# Reading a minibinder interface on an AbiEi antitoxin domain

The surface this binder covers spans helices, loops and strands, mixing hydrophobic side chains with charged and polar ones. It belongs to an AbiEi antitoxin C-terminal domain-containing protein from the Patescibacteria group. The binder is a helical miniprotein of 72 residues.

Target sequence: MKLLNLHLVEEKLLELNIKIFTPAEFKVIFGVSKRAVQGFLNYNTKKGAFVHLRKGLYGLKRSPPNEFVLANRAYSPSYLSLDSALAYYNLIPETVYSITSVTTRPTREFKMNNLAYKYRKIKKEAFTGYEPKKIGGQIIYIAVPEKAVADFLYFVSLGKQTFNDRLKIEEINKTKLFQYLKLFKQKRLITFANRFLKNDR

Starting binder: MTEEEKKERKEEAKLNIKIIIRVFMLLLEDFKRYIKADIDLELLEKHVKVRAEEAEELLKRVEKNLKIILSD

Predicted complex (target, then binder):
């Protein structure tokens, strides 16, 4: 059985642009036993070469993953939305200090690499309106602008999100916005959204 | 082509095949989510399209390297 060499492992992962991985992925990439993988990951996490991000998910200390890539991998199914997506599209001016997503799974948050990763549950019928994008050779799933606004307004209407009066709602397609809002099947949400469009000329 | 260049192309092809297997592992997780009704068919198709494009790109690199190696 060949011993894993940390330097060679790190160089291979960087060459392949693999910044986060599971033990199963590691086993496939390096062709070693499950026991050897677990021993190697435990040892080199303890020495600080790897980071244990959460159960079953590891990263390279020297080359941390993009925050959106990590968000998609850490709690699935999910897509980036809310403040993170709004900031990504320059629809709000704020610097965003937590990574925000929506999911069909229970609402949850983690702290990974000193950032808060927040996931809010929406119903399955509204879990759409996201697209793949490439960031640094990695694929992320992020709400389109209209869906990021729809998701945001949904949680504002529930009293679970503070409204942001600096939101540039005029820059999005209103027809698409309301098509997404209707997926939540909440008549009060439609009334709520109409107030902002009517009054913000 | 030198024996060292041939060895490098073989190792690159092997590595790309391992990444393709990783892509398929991620795709299997998407199918499991669909079976559990966590995502619907439209969303599954979106995920499959992205994974298929990624795997196809890697496979083309593997084919190119193997074609060069085997043409000796």
């Amino acid at each position: 059985m060949k011993l894993l060499n940390l330097h060679l492992v790190e160089e291979k992962l960087l060459e392949l642009n693999i910044k986060i991985f599971t033990p199963a992925e590691f086993k496939v990439i390096f062709g070693v036993s499950k026991r050897a993988v677990q021993g190697f990951l435990n040892y080199n996490t303890k020495k600080g070469a790897f980071v244990h991000l959460r159960k079953g998910l590891y990263g390279l200390k020297r080359s941390p993953p993009n925050e959106f890539v990590l968000a998609n991998r850490a709690y699935s199914p999910s897509y980036l939305s809310l403040d993170s997506a709004l900031a990504y599209y320059n629809l709000i001016p704020e610097t965003v200090y937590s990574i925000t997503s929506v999911t069909t799974r229970p609402t949850r948050e983690f702290k990974m690499n000193n950032l808060a990763y927040k996931y809010r549950k929406i119903k399955k019928e509204a879990f759409t309106g996201y697209e793949p994008k490439k960031i640094g050779g990695q694929i992320i799933y992020i709400a389109v602008p209209e869906k990021a606004v729809a998701d945001f307004l949904y949680f504002v209407s529930l009293g679970k999100q503070t409204f942001n009066d600096r939101l540039k709602i005029e820059e999005i397609n209103k027809t698409k916005l309301f098509q997404y809002l209707k997926l939540f099947k909440q008549k009060r949400l439609i009334t709520f959204a109409n107030r902002f469009l009517k009054n913000d000329r | 082509m030198t024996e060292e260049e041939k060895k490098e192309r073989k190792e690159e092809a092997k590595l790309n095949i391992k990444i393709i297997i990783r892509v398929f592992m991620l795709l299997l997780e998407d199918f499991k989510r669909y079976i559990k009704a966590d995502i619907d068919l439209e969303l599954l198709e979106k995920h499959v399209k992205v994974r298929a494009e990624e795997a196809e790109e890697l496979l083309k690199r593997v084919e190119k390297n193997l074609k060069i190696i085997l043409s000796d």

All structures and binding effects here come from computation rather than measurement. Each trial edits the template, meaning the best binder so far.

## Trial 1: L26G

The starting binder has no reliable placement on the target, so the contacts of its Leu26, in helix 1, are unknown. What does glycine do here?

Prediction: The modelled interface improves, and L26G enters the template. Gly26 makes no lasting target contact. Removing bulk may help the helix settle, but the contacts do not explain the gain.

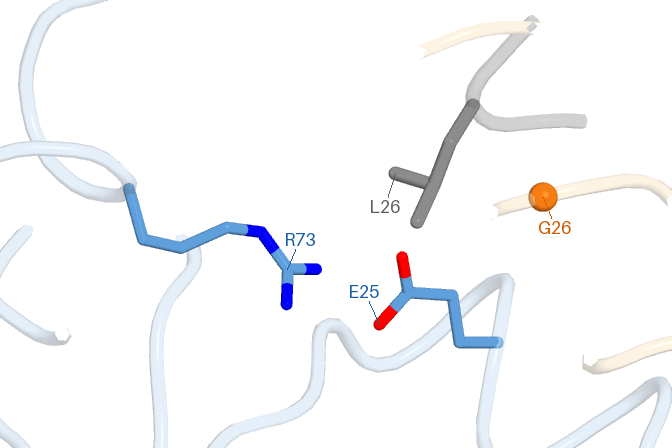
L26G near target Glu25 and Arg73, with the old side chain gray, the new residue orange and target residues blue. Each close-up shows one of several predicted models, with close polar atoms joined by dashes; only those that persist from model to model count as bonds in the text.

## Trial 2: R33F

Binder Arg33, in helix 1, rests against target Ser76 and hydrogen-bonds to it. How does phenylalanine compare?

Prediction: The variant scores below the template and cannot be placed with confidence. Phenylalanine cannot supply that hydrogen bond, which may matter in this setting. Arg33 stays.

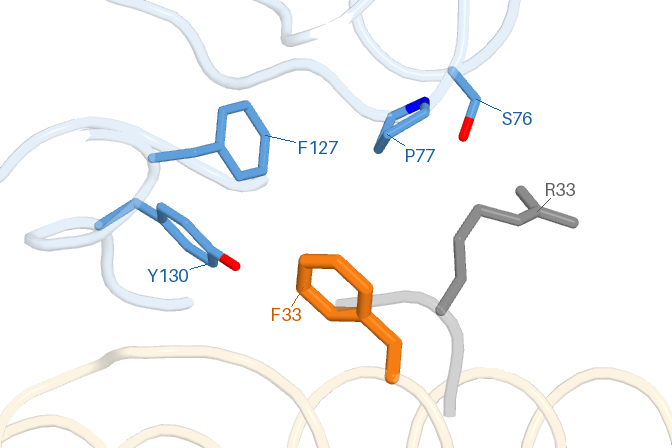
R33F overlaid on the template's pose, near target Ser76, Pro77, Phe127 and Tyr130.

## Trial 3: I20A + V48T

Neither binder Ile20 in helix 1 nor Val48 in helix 2 touches the target consistently. What follows when one shrinks and the other turns polar?

Prediction: Predicted affinity rises, and both edits are kept. Neither new residue has a steady target partner, but in the binder's loop Asp38 gains a salt bridge to target Lys124, and Ile39 meets target Phe127. The effect is probably indirect, and neither edit can be credited alone.

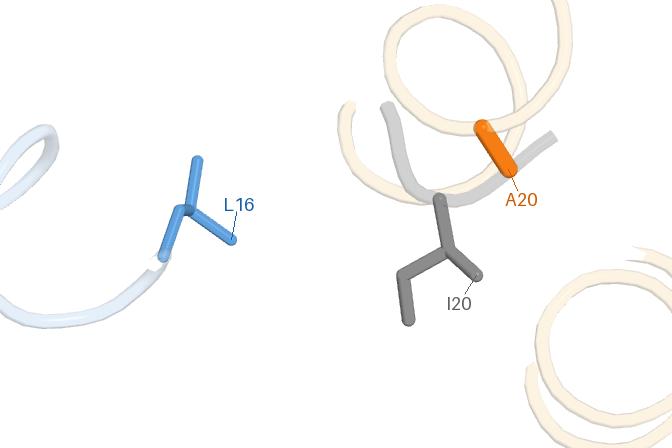
I20A shown with target Leu16.

## Trial 4: D38E

Binder loop residue Asp38 pairs with target Lys124. What happens with the same charge on a longer side chain?

Prediction: Predicted binding is much weaker, and Asp38 stays. No dependable pose emerges, suggesting that the loop needs aspartate's short reach as well as its charge.

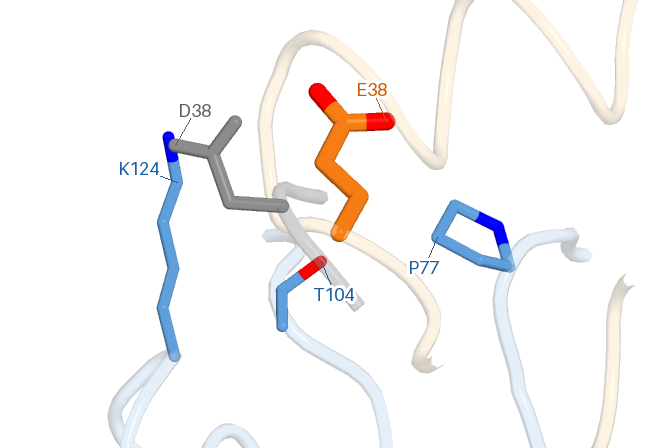
D38E overlaid on the template's pose, near target Pro77, Thr104 and Lys124.

## Trial 5: L15Q

Binder Leu15, in helix 1, only grazes target Lys12 and Ile29. What does polar glutamine do in its place?

Prediction: Predicted affinity is essentially unchanged, so Leu15 remains. Gln15 hydrogen-bonds to the backbone of target Val28, while binder Arg51 loses its hydrogen bond to target Tyr141. The two changes may cancel.

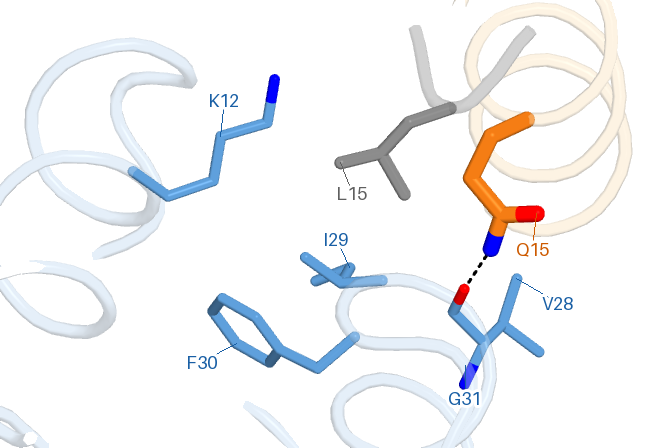
L15Q beside target Lys12, Val28, Ile29, Phe30 and Gly31.

## Trial 6: I19A + R33F + D38E

Binder Ile19, in helix 1, lies against target Leu16 and Ile29. Binder Arg33 touches target Ser76, and Asp38 pairs with target Lys124. What comes of replacing all three?

Prediction: The variant scores far below the template, has no reliable placement and is dropped. D38E was very costly alone and could account for this, so the trial says little about I19A.

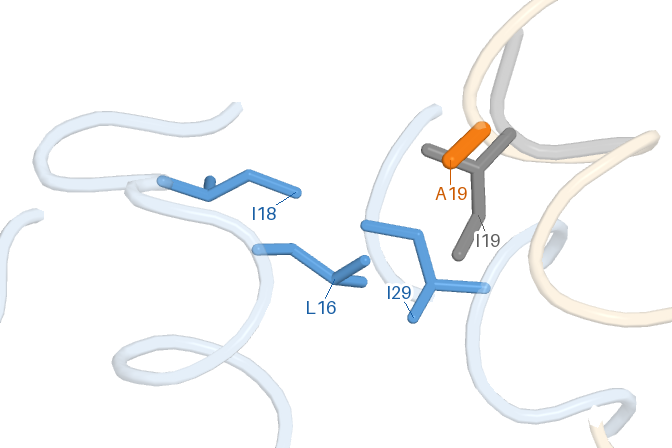
I19A overlaid on the template's pose, near target Leu16, Ile18 and Ile29.

## Trial 7: R33F

In the current template, binder Arg33 touches target Ser76 without a hydrogen bond. How does phenylalanine fare on this background?

Prediction: The modelled interface deteriorates sharply, and Arg33 stays. The pose is again uncertain, so a lost hydrogen bond cannot be the whole explanation. A rigid ring may fit this arrangement less well than flexible arginine.

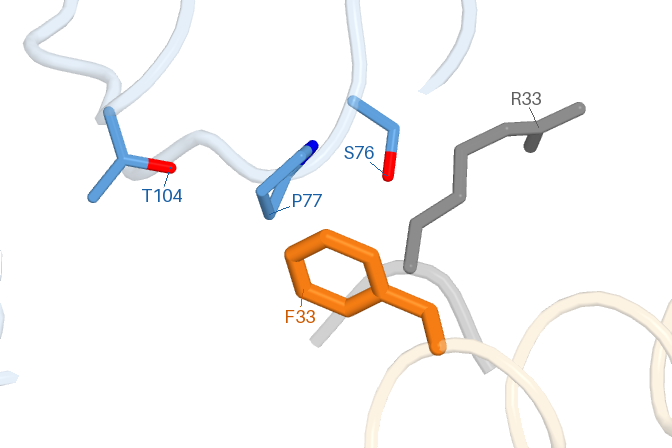
R33F overlaid on the template's pose, near target Ser76, Pro77 and Thr104.

## Trial 8: L15W + D40H + L43Y

Binder Leu15 brushes target Lys12 and Ile29, and loop residue Asp40 hydrogen-bonds to target Thr128. Binder Leu43, in helix 2, sits against target Thr128 and Tyr130. What if all three become aromatic?

Prediction: Predicted affinity falls steeply, and the template stands. The binder shifts, with Trp15 making only glancing contacts, His40 meeting target Lys124, and Tyr43 reaching target Ser76, Pro77, Phe127 and Tyr130. Binder Asp30 and Arg33 lose target Ser76, and binder Ile19 loses target Leu16. The larger side chains seem to make their contacts at the expense of existing ones.

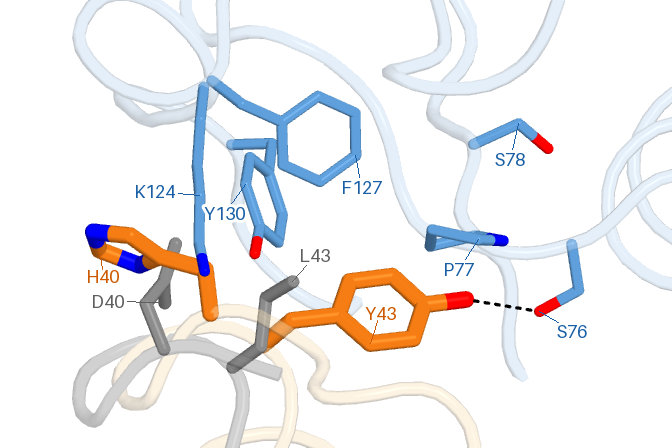
L43Y + D40H near target Ser76, Pro77, Lys124, Phe127 and Tyr130, with the old binder overlaid on the new pose.

## Trial 9: I39L

Binder loop residue Ile39 leans on target Phe127. What does its isomer leucine do?

Prediction: The modelled interaction gets far weaker, so Ile39 stays. The variant finds no convincing pose. Isoleucine branches closer to the backbone, which may shape the loop or fit the target's ring better.

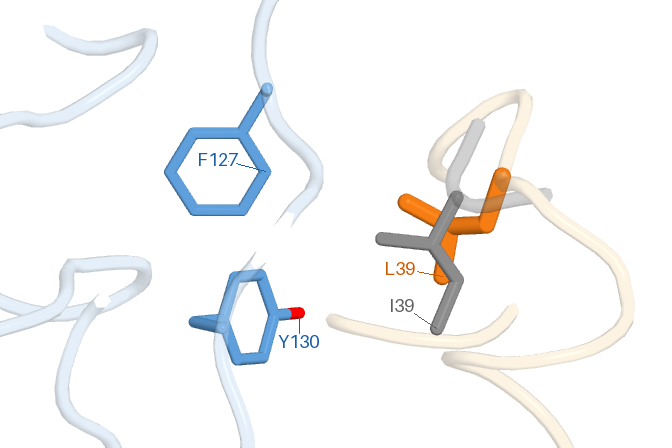
I39L overlaid on the template's pose, near target Phe127 and Tyr130.

## Trial 10: G26L + R33F + A37G

Binder Gly26 has no steady partner, Arg33 touches target Ser76, and loop residue Ala37 touches target Phe127. What happens when leucine returns, the ring goes in and the loop loses a methyl group?

Prediction: Predicted binding is stronger, and all three edits join the template. In a shifted pose, Leu26 meets target Arg73, Phe33 covers target Ser76 and Pro77, and Gly37 skims target Lys124. Binder helix 1 also trades contacts: Leu15, Lys18 and Ile21 gain target Leu16, Ile29 and Val28 respectively, while polar links to target Lys12 disappear.

Aromatic rings often stack well on proline, and a more flexible loop may permit that here, though no edit is isolated. The worth of Leu26 and Phe33 appears to depend on their surroundings.

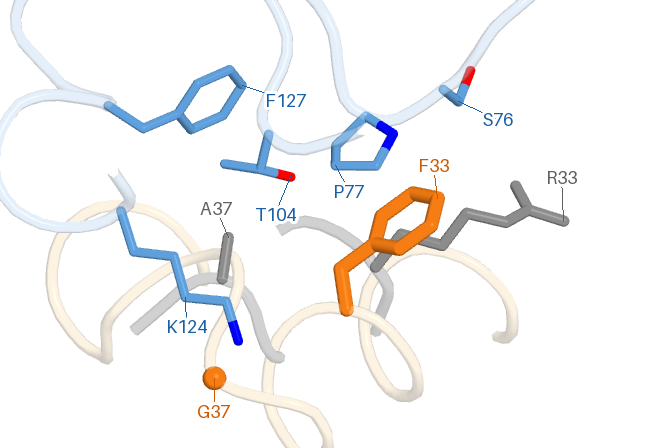
R33F + A37G with target Ser76, Pro77, Thr104, Lys124 and Phe127.

## Trial 11: F33G

Binder Phe33 now lies on target Ser76 and Pro77. What does removing its side chain do?

Prediction: Predicted affinity falls a long way, and Phe33 is retained. No trustworthy pose remains, probably because glycine both removes packing and loosens the helix.

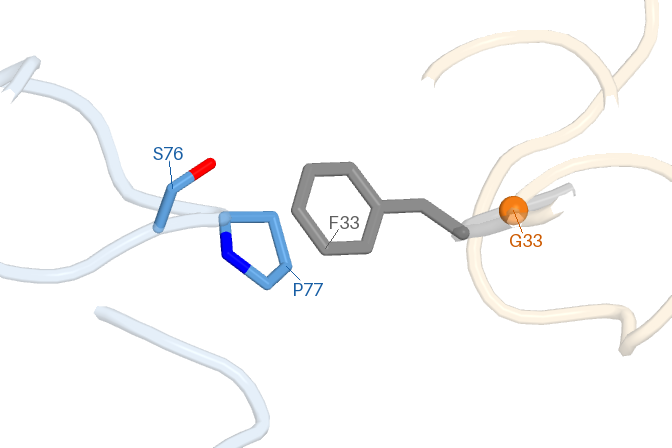
F33G beside target Ser76 and Pro77.

## Trial 12: L15V + M25F + F33M

Along binder helix 1, Leu15 contacts target Lys12 and Leu16, Met25 contacts target Ala24 and Glu25, and Phe33 contacts target Ser76 and Pro77. How do other hydrophobic shapes compare?

Prediction: This variant scores below the template and is set aside. Phe25 adds target Val28, but Val15 keeps only target Leu16 and Met33 only target Pro77. Binder Asp38 also loses its polar bonds to target Thr104 and Lys124. These losses plausibly outweigh the gain.

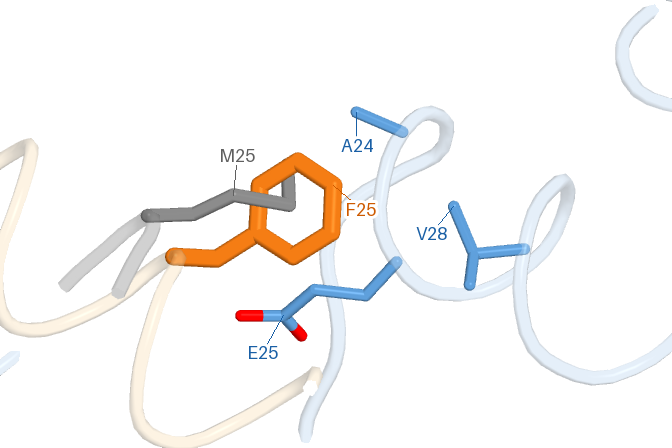
M25F with target Ala24, Glu25 and Val28.

## Trial 13: I21M + R22N

In binder helix 1, Ile21 touches target Val28. Its neighbor Arg22 lies against target Ile18, forms a salt bridge with target Glu25 and hydrogen-bonds to the backbone of target Ile20, but sits near the like charge of target Arg73. What do methionine and neutral asparagine bring?

Prediction: The modelled interface deteriorates greatly, and neither edit is kept. Met21 still reaches target Val28, whereas Asn22 scarcely meets target Glu25. Losing arginine's network is the likelier cause.

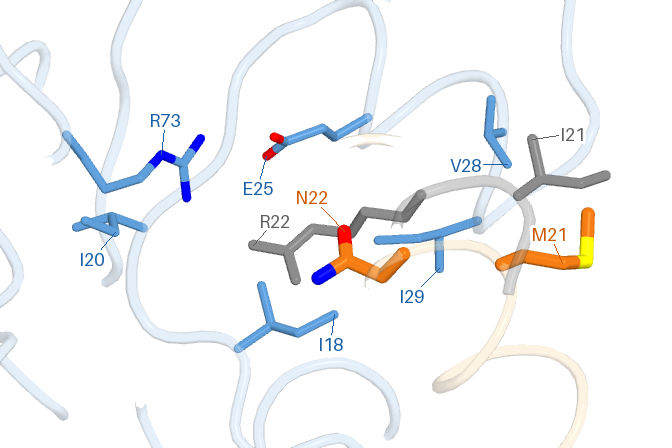
I21M + R22N among target Ile18, Ile20, Glu25, Val28, Ile29 and Arg73.

## Trial 14: L15S + R22D

Binder Leu15 rests on target Lys12 and Leu16, while Arg22 pairs with target Glu25 near target Arg73. What results from a small polar residue at the first site and reversed charge at the second?

Prediction: Predicted binding is far weaker, and the template is unchanged. The binder has no clear placement. Aspartate may be repelled by target Glu25, and serine probably gives up hydrophobic packing.

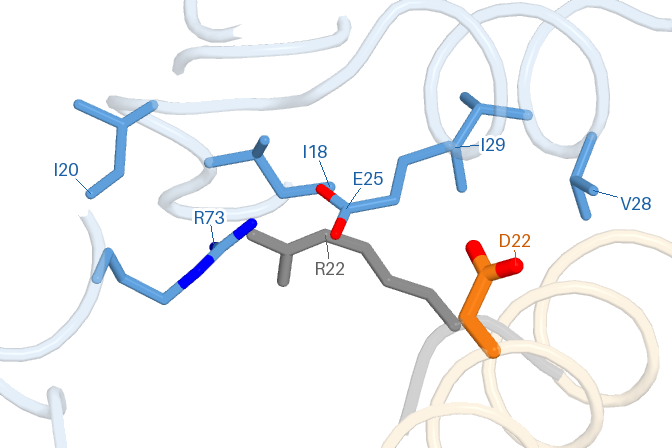
R22D overlaid on the template's pose, near target Ile18, Ile20, Glu25 and Arg73.

## Trial 15: F33D

Binder Phe33 covers target Ser76 and Pro77. How does a short acidic side chain fare there?

Prediction: The modelled interaction gets weaker, so Phe33 stays. Asp33 hydrogen-bonds to target Ser76 and touches Pro77, perhaps why it costs less than glycine. However, binder Lys36, Asp38 and His47 lose hydrogen bonds to target Lys124, Thr104 and Tyr141 respectively.

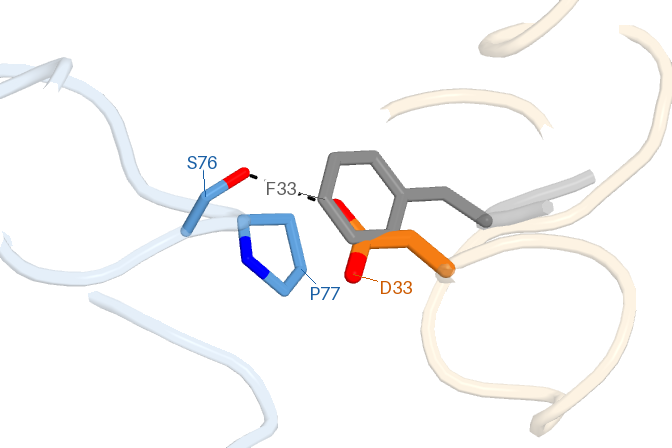
F33D beside target Ser76 and Pro77.

## Trial 16: I19A

Binder Ile19 now touches only target Leu16. What does trimming it to alanine do?

Prediction: Predicted affinity rises, and I19A is kept. Ala19 still meets target Leu16, while binder Arg22 gains target Ile29 and binder Met25 gains target Val28. Among the losses, binder Leu26 leaves target Arg73. A small, helix-favoring residue may let its neighbors seat more closely.

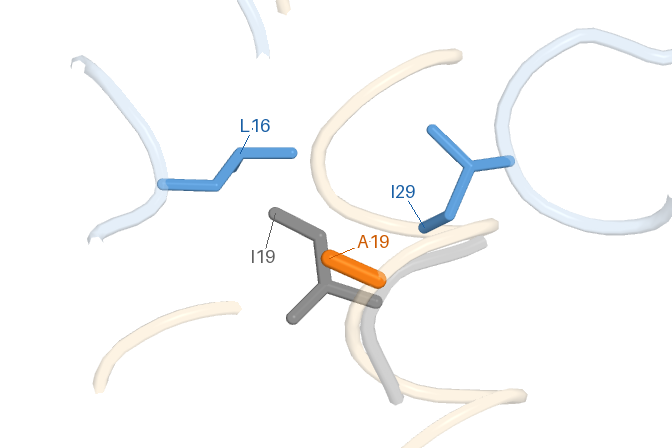
I19A with target Leu16 and Ile29.

## The best design

The design from trial 16 ranks highest, scoring far above the start with a confidently modelled interface. It carries I19A + I20A + R33F + A37G + V48T, with position 26 back at leucine.

Final binder: MTEEEKKERKEEAKLNIKAAIRVFMLLLEDFKFYIKGDIDLELLEKHTKVRAEEAEELLKRVEKNLKIILSD

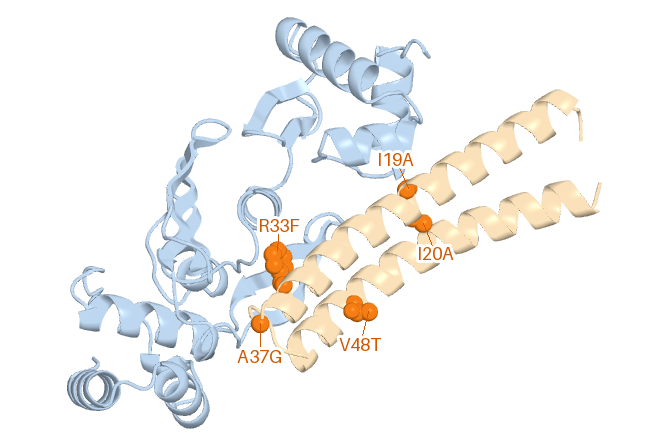
The final complex, with the target pale blue, the binder pale orange and side chains that differ from the start as orange spheres.

## What this target wants from a binder

In binder helix 1, the predictions favor arginine at 22, long and positive enough to engage target Glu25 and the backbone of target Ile20. Around it, binder Leu15, Ile21, Met25 and a small Ala19 cover target Leu16, Ala24 and Val28. Phenylalanine at binder position 33 suits target Ser76 and Pro77, but is favored only in designs that also carry Leu26 and Gly37.

In the binder's loop, they favor exact shapes: Asp38 for target Thr104 and Lys124, and Ile39 for target Phe127. In binder helix 2, Leu43 and His47 meet target Tyr130, Lys46 pairs with target Glu131, and Val50 touches target Pro132 and Ile139, although these positions are largely untested.

The predictions argue against lengthening binder Asp38, moving the branch of Ile39, or placing glycine or aspartate at 33. They also disfavor the combinations that shorten Arg22 or put aromatic rings at 15, 40 and 43 together.